Scientist: The target is an MmcQ/YjbR family DNA-binding protein from Amycolatopsis suaedae: MPTIDDVRDLSLALPDTTEGTHFRMPSFEVGGKHFAVVQKGKNRVLLYLAESDGRSAIAKDPQAVSESIRRDKWEGVWVDLSSVKAPTLKKLVTLAHKTKSG

The starting nanobody, numbered sequentially rather than by an antibody scheme, is: QVQLVESGGGLVQPGGSLRLSCAASRSVSDFYYYGWYRQAPGKERESVASHNAYGDTFYADSVKGRFTISRDNAKNTVYLQMNSLKPEDTAVYYCTTALDPDSEESWGQGTQVTVSS

This is the structural model for those sequences.
Amino acid sequence: MPTIDDVRDLSLALPDTTEGTHFRMPSFEVGGKHFAVVQKGKNRVLLYLAESDGRSAIAKDPQAVSESIRRDKWEGVWVDLSSVKAPTLKKLVTLAHKTKSG
Amino acid sequence: QVQLVESGGGLVQPGGSLRLSCAASRSVSDFYYYGWYRQAPGKERESVASHNAYGDTFYADSVKGRFTISRDNAKNTVYLQMNSLKPEDTAVYYCTTALDPDSEESWGQGTQVTVSS
């Protein structure tokens, strides 16, 4: 099962990625934009995917991937590290990074 | 922009209690993040307590068990209940919020808390 350390390792392996904090949550950023934010207490990561990519990811793995909507606006997807398979996590982290790399 | 006004500071003896208030210009239920920071003379500003839209609450180790962050949505107010105060809690206390993940934090002007015998 993937861990929070695996999210860190996957993220930092991507080009121009830095580790930071986002309102006390561990975050991973490219070009000053966070693409992944870790919620340690629920063992999950928020990945800032475009809505179409996020909806596709949810359809493929609805037990591990769920929508994040804040005040009626798409935010990204939550990935449950207790349920997700490692190849899926790697794919989605990579996609979130690409989304924010502009 | 969110306007924030802190109140409730003052002079208190060690072991005493104070409740700080932070009145907001909009509904506190809309905040992505709200929290309290403090700064003592000659020291860096440090986070004391915070709460985010995903349900996490954080406290500095130095205040755990003594301070409690809370909110009252009907009054658009965030609180910091400070119990068992110590001289080292002496500082200016600031309320801060972020409306959205990408928003700059809004800050109040601060309220002085002095713990002295």

How does it sit?

Colleague: Its CDR1 lies against target His22, Phe23, Arg70 and Arg71. CDR2 reaches target Arg24, Met25, Gln39, Glu75 and Trp78, while CDR3 meets Phe23, Arg70 and Arg71. Every structure and outcome here is computed, with nothing measured at the bench.

Scientist: The first round swaps Y32F and D56K. Binder Tyr32 hydrogen-bonds to target His22 and rests against Phe23 and Arg70; Asp56 hydrogen-bonds to target Gln39. What happens?

Colleague: The pair is predicted to destabilize the complex severely, leaving no reliable pose. Losing a hydroxyl or reversing a charge could each break a hydrogen bond.

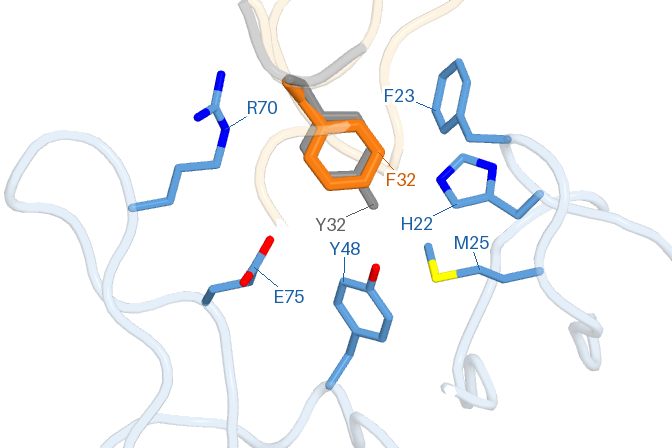
Y32F near target His22, Phe23 and Arg70, with the old side chain gray, the new one orange and target residues blue. These views use one predicted model apiece and draw its polar contacts as dashes; the description keeps to bonds found in a majority of the models.

Scientist: What about Y33R with D100S? Binder Tyr33 leans on target Phe23, and Asp100 forms salt bridges with target Arg70 and Arg71.

Colleague: That comes out far behind in the prediction, with no dependable placement. Both swaps make the binder more positive, which may suit this arginine-rich surface poorly.

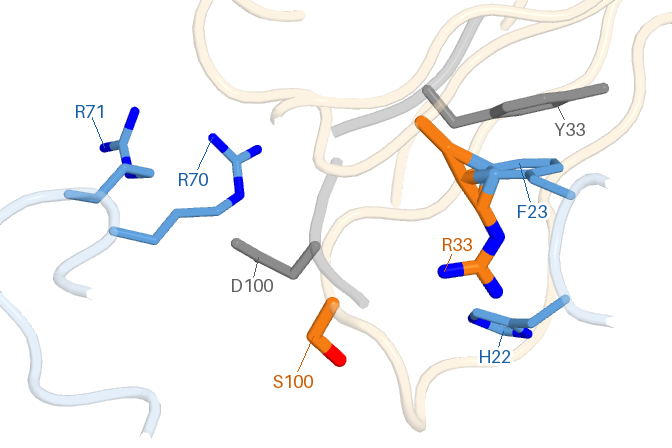
D100S and Y33R with target His22, Phe23, Arg70 and Arg71.

Scientist: Now Y32F returns with Y33L, changing both binder tyrosines that touch target Phe23.

Colleague: It comes out behind in the prediction. Leu33 still meets target Phe23, and Phe32 touches Phe23 and Met25 but leaves His22 and Arg70. Binder Pro101 gains a backbone hydrogen bond to His22, which may not make up for the lost hydroxyl.

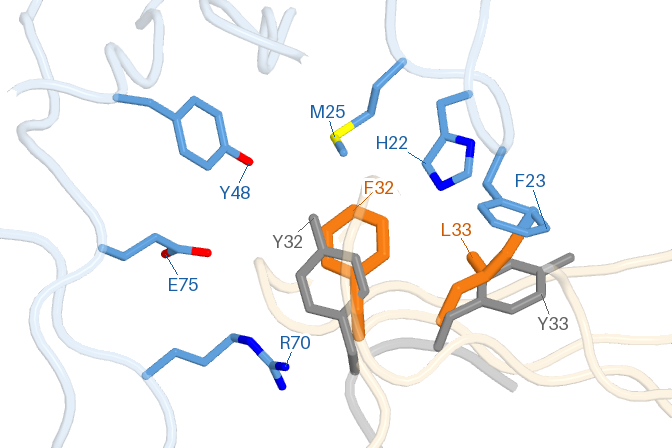
Y32F and Y33L near target His22, Phe23 and Met25.

Scientist: And Y54V with P101Q? Binder Tyr54 contacts target Met25 and Trp78 and hydrogen-bonds to Glu75 and Gln39. Pro101 only grazes the area around target His22 and His34.

Colleague: A large destabilization is predicted, and the pose becomes uncertain. Valine lacks tyrosine's reach and hydroxyl, though the glutamine could also be responsible.

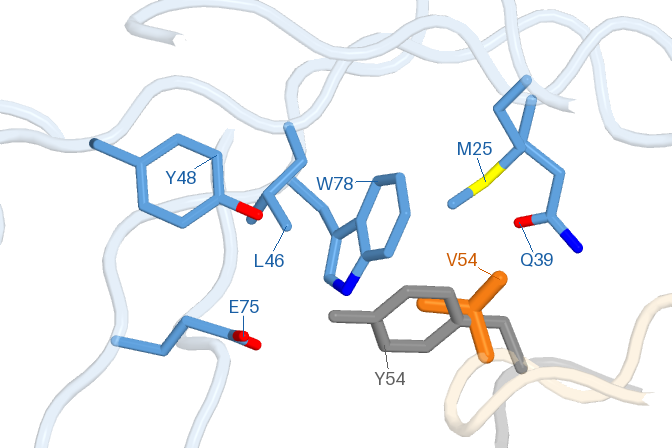
Y54V among target Met25, Gln39, Glu75 and Trp78.

Scientist: Next come Y33V, at the contact with target Phe23, and P101I, at that lightly touching proline.

Colleague: These are predicted to stabilize the complex, so both enter the parent sequence. Val33 keeps the contact with target Phe23. Ile101 nestles against target His22, His34, Val37 and Tyr48, with a backbone hydrogen bond to His22. Binder Asp102 now bonds to His34, although Tyr32 loses its bond to His22. Isoleucine probably fills space that proline left open, but the swaps' contributions can't be separated.

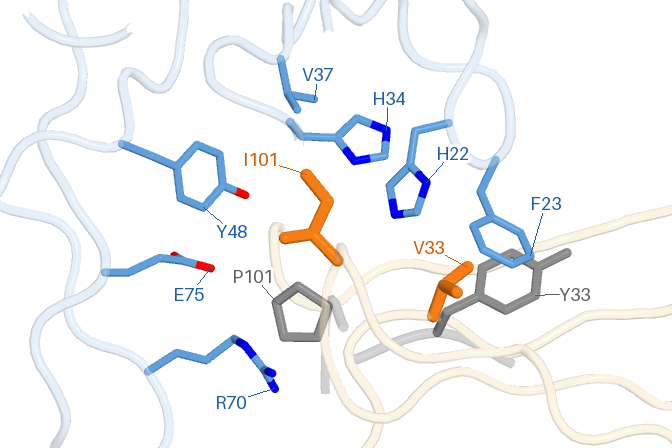
P101I and Y33V with target His22, Phe23, His34, Val37 and Tyr48.

Scientist: Then D56L and I101N alter the partner of target Gln39 and the isoleucine by target His22 and Val37. How does that round go?

Colleague: It falls far behind the parent sequence in the prediction, without a credible pose. Leucine's side chain can't hydrogen-bond, and asparagine may be too polar for the spot isoleucine fills.

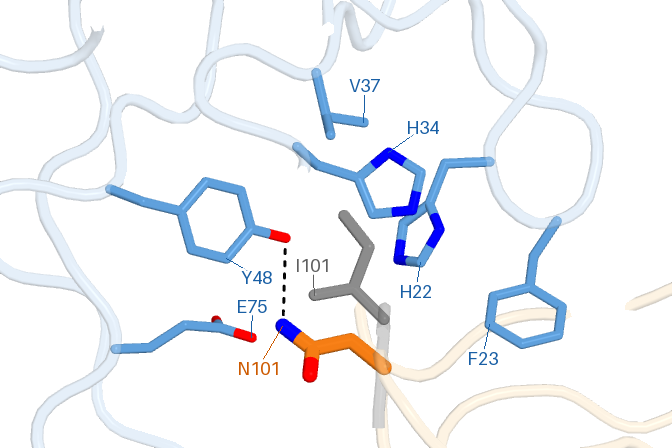
I101N near target His22, His34, Val37 and Tyr48.

Scientist: What about Y32T and D102W? Binder Tyr32 now rests on target His22, Met25 and Arg70, while Asp102 touches target Lys33 and hydrogen-bonds to His34.

Colleague: This pair comes out ahead in the prediction and is carried forward. Thr32 hydrogen-bonds to target Arg70. Trp102 spreads across target His34, Phe35, Ala36, Leu46, Leu47 and Tyr48, and bonds to the backbone of Glu75. Binder Ser50 gains a bond to target Phe23's backbone, while Asp100 loses its salt bridges. Covering that largely hydrophobic strand surface plausibly helps outweigh the loss.

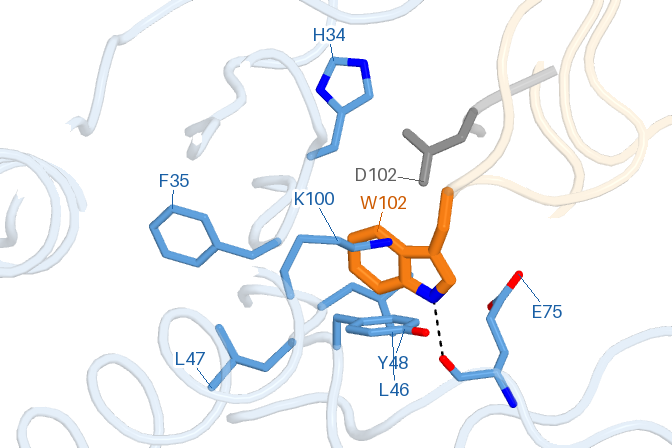
D102W with target His34, Phe35, Leu46, Leu47, Tyr48 and Glu75.

Scientist: Now N52T and Y59F. Binder Asn52 sits against target Met25, and Tyr59 just brushes target Arg24.

Colleague: They are predicted to destabilize the complex. Both positions keep their contacts, while binder Tyr54 loses a backbone hydrogen bond to target Lys42. A small shift in CDR2 might be the cause.

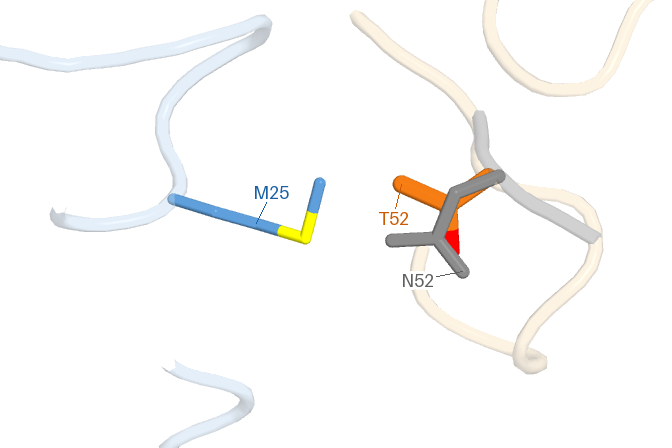
N52T beside target Met25.

Scientist: How about D30G with T97I? Binder Asp30 lies against target Arg71, its backbone bonded to Arg70, and Thr97 skims target Phe23.

Colleague: The prediction puts that far behind. Neither new residue keeps a consistent contact with the target. Glycine removes a negative charge beside the arginines and may loosen CDR1, though isoleucine could contribute too.

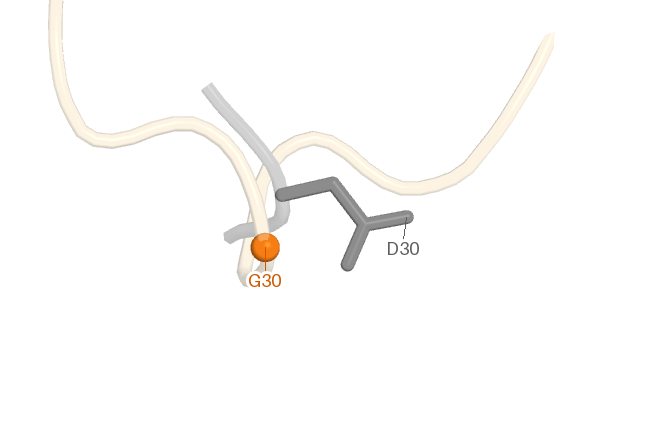
D30G, with the old binder laid onto the new pose and no target residue close enough to draw.

Scientist: Take T32F and A53V. Binder Thr32 hydrogen-bonds to target Arg70, and Ala53 touches the same arginine.

Colleague: They are predicted to destabilize the complex greatly. Val53 stays on target Arg70, but Phe32 contacts Met25 instead. Binder Asp100 gains a salt bridge to target Lys73, while Tyr54 loses its backbone bond to Gln39. Every pairing with Phe32 has trailed, which suggests a hydroxyl is useful there.

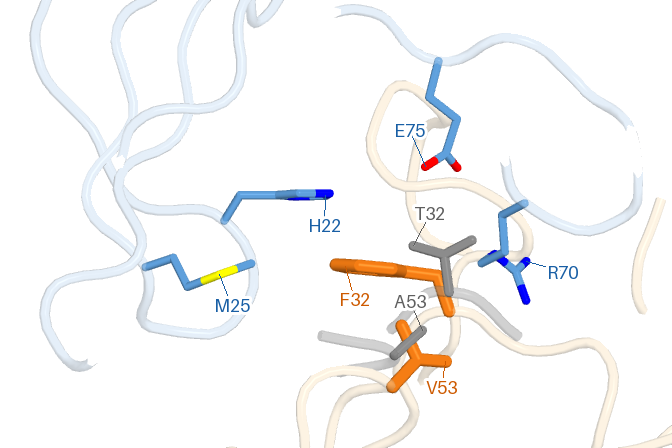
T32F and A53V near target His22, Met25, Arg70 and Glu75.

Scientist: And S50T with D100E? Binder Ser50 touches target Phe23 and bonds to its backbone; Asp100 now sits near the like charge of target Glu75.

Colleague: The prediction places this ahead, and it becomes the parent sequence. Thr50 keeps the hydrogen bond and also touches target Arg24, while Glu100 forms a salt bridge with target Lys73. Each swap adds one carbon while preserving the functional group, which likely brings a new partner within reach.

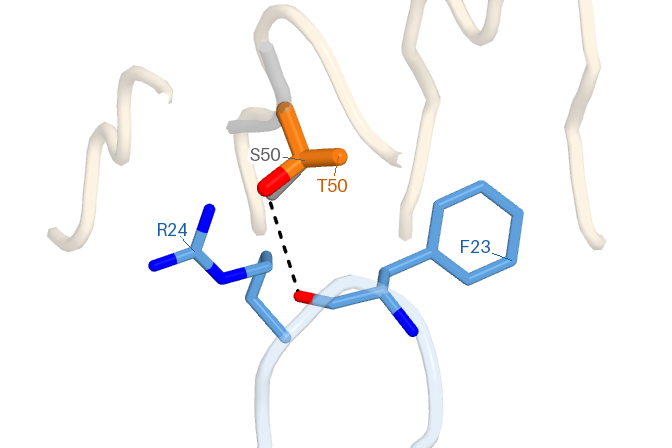
S50T beside target Phe23 and Arg24.

Scientist: Next are Y59N and T96Q. Binder Tyr59 has only a glancing contact with target Arg24, and Thr96 rests against target Phe23.

Colleague: That comes out far behind in the prediction, with no trustworthy pose. The longer glutamine might crowd Phe23, or losing the tyrosine might disturb the nanobody itself.

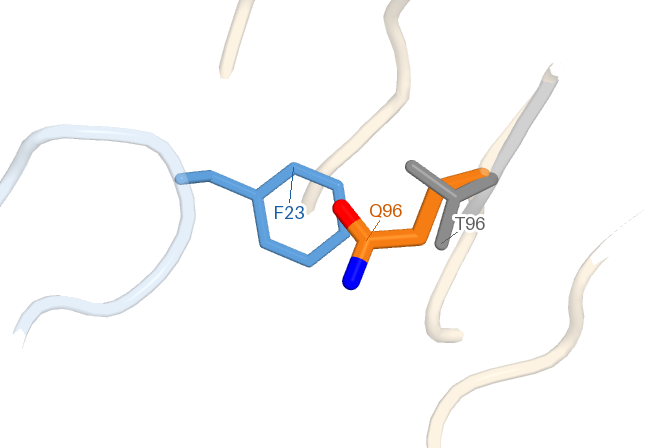
T96Q near target Phe23, with the variant laid onto the earlier design's pose.

Scientist: What of Y34N and D56M? Binder Tyr34 hardly meets target Phe23, and Asp56 still bonds to target Gln39.

Colleague: Strong destabilization is predicted, with no settled placement. Methionine is a poor substitute for a carboxylate in that hydrogen bond, and Tyr34 may support the neighboring loops.

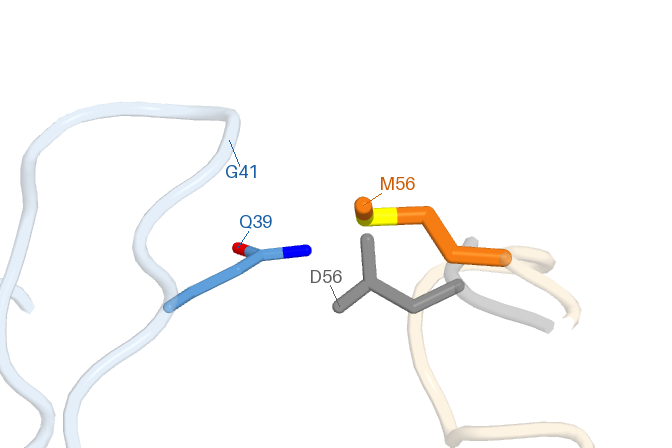
D56M near target Gln39 and Gly41, with the variant laid onto the earlier design's pose.

Scientist: Now F31L and G55A, where binder Phe31 grazes target Arg70 and Gly55 grazes target Gln39.

Colleague: The parent sequence stays ahead of this variant in the prediction. Leu31 still grazes Arg70, and Ala55 has no lasting contact. Such faint contacts don't explain the drop.

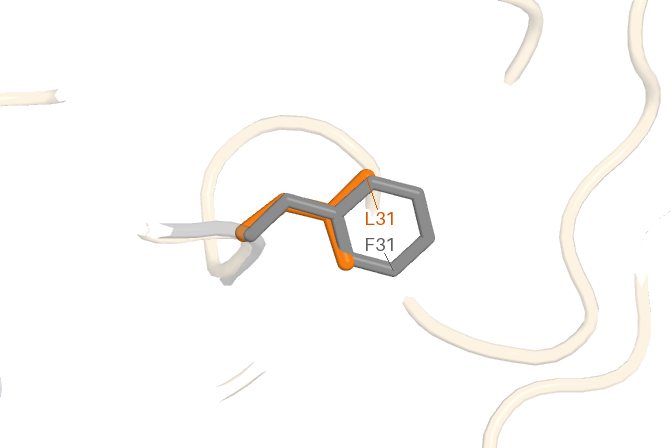
F31L, with no target residue close enough to draw.

Scientist: How do W102L and S103A fare? Binder Trp102 covers the target strands from His34 to Val37 and Leu46 to Tyr48, bonding to Glu75's backbone. Ser103 brushes target His22.

Colleague: They land far behind in the prediction. Leu102 keeps much of the patch and gains a backbone bond to target Lys100, but loses Leu47 and the Glu75 bond. Ala103 remains peripheral, and several CDR2 contacts disappear. Hydrophobicity alone seems insufficient; tryptophan's broad ring and its NH probably matter.

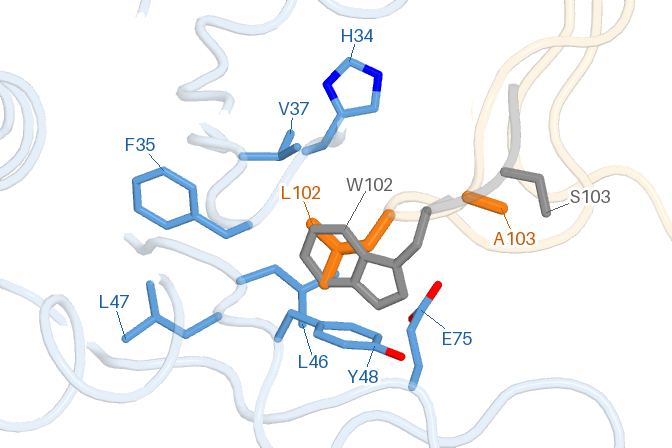
W102L and S103A near target His34, Phe35, Leu46, Leu47, Tyr48 and Glu75.

Scientist: And D56Q with W102N, replacing the partner of target Gln39 and that same strand-covering tryptophan?

Colleague: This is predicted to destabilize the complex sharply, and no convincing pose emerges. Asparagine is probably too small and polar for the patch, and glutamine drops the negative charge at binder position 56.

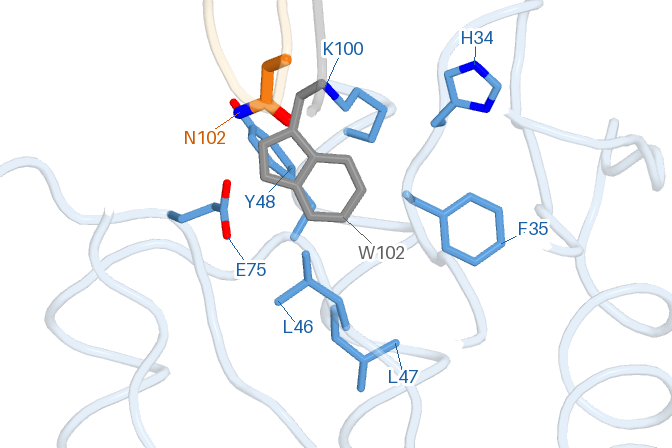
W102N near target His34, Phe35, Leu46 and Tyr48, with the variant laid onto the earlier design's pose.

Scientist: Which design is best overall?

Colleague: The one carrying Y32T, Y33V, S50T, D100E, P101I and D102W, which comes out far ahead of the start with a confidently predicted interface: QVQLVESGGGLVQPGGSLRLSCAASRSVSDFTVYGWYRQAPGKERESVATHNAYGDTFYADSVKGRFTISRDNAKNTVYLQMNSLKPEDTAVYYCTTALEIWSEESWGQGTQVTVSS

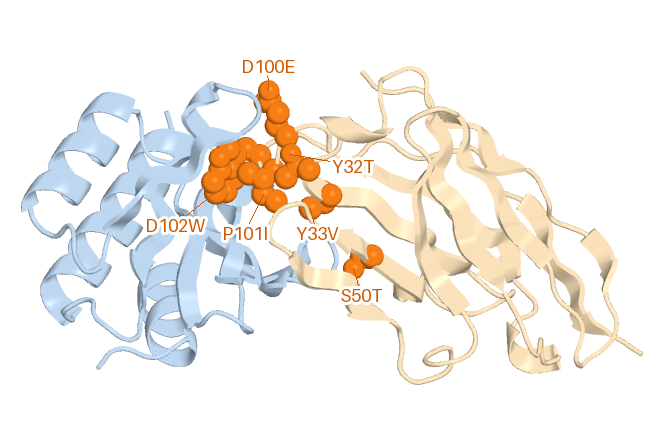
The whole final complex, with the target pale blue, the binder pale orange and side chains differing from the start as orange spheres.

Scientist: So what does this target want from a binder?

Colleague: The predictions favor tryptophan at binder position 102 across the target's hydrophobic strands, with isoleucine at 101 beside target His22. Around target Phe23 they favor compact side chains: Val33, Thr50 and Thr96. Binder Asp30 and Glu100 complement target Arg71 and Lys73, Thr32 offers Arg70 a hydroxyl, Tyr54 meets Glu75 and Trp78, and Asp56 bonds to Gln39.

They disfavor phenylalanine at binder position 32, polar amides at 101, smaller side chains at 102, added positive charge and every tested replacement of Asp56. Since all swaps come in pairs, each preference is an inference, best supported where several rounds agree.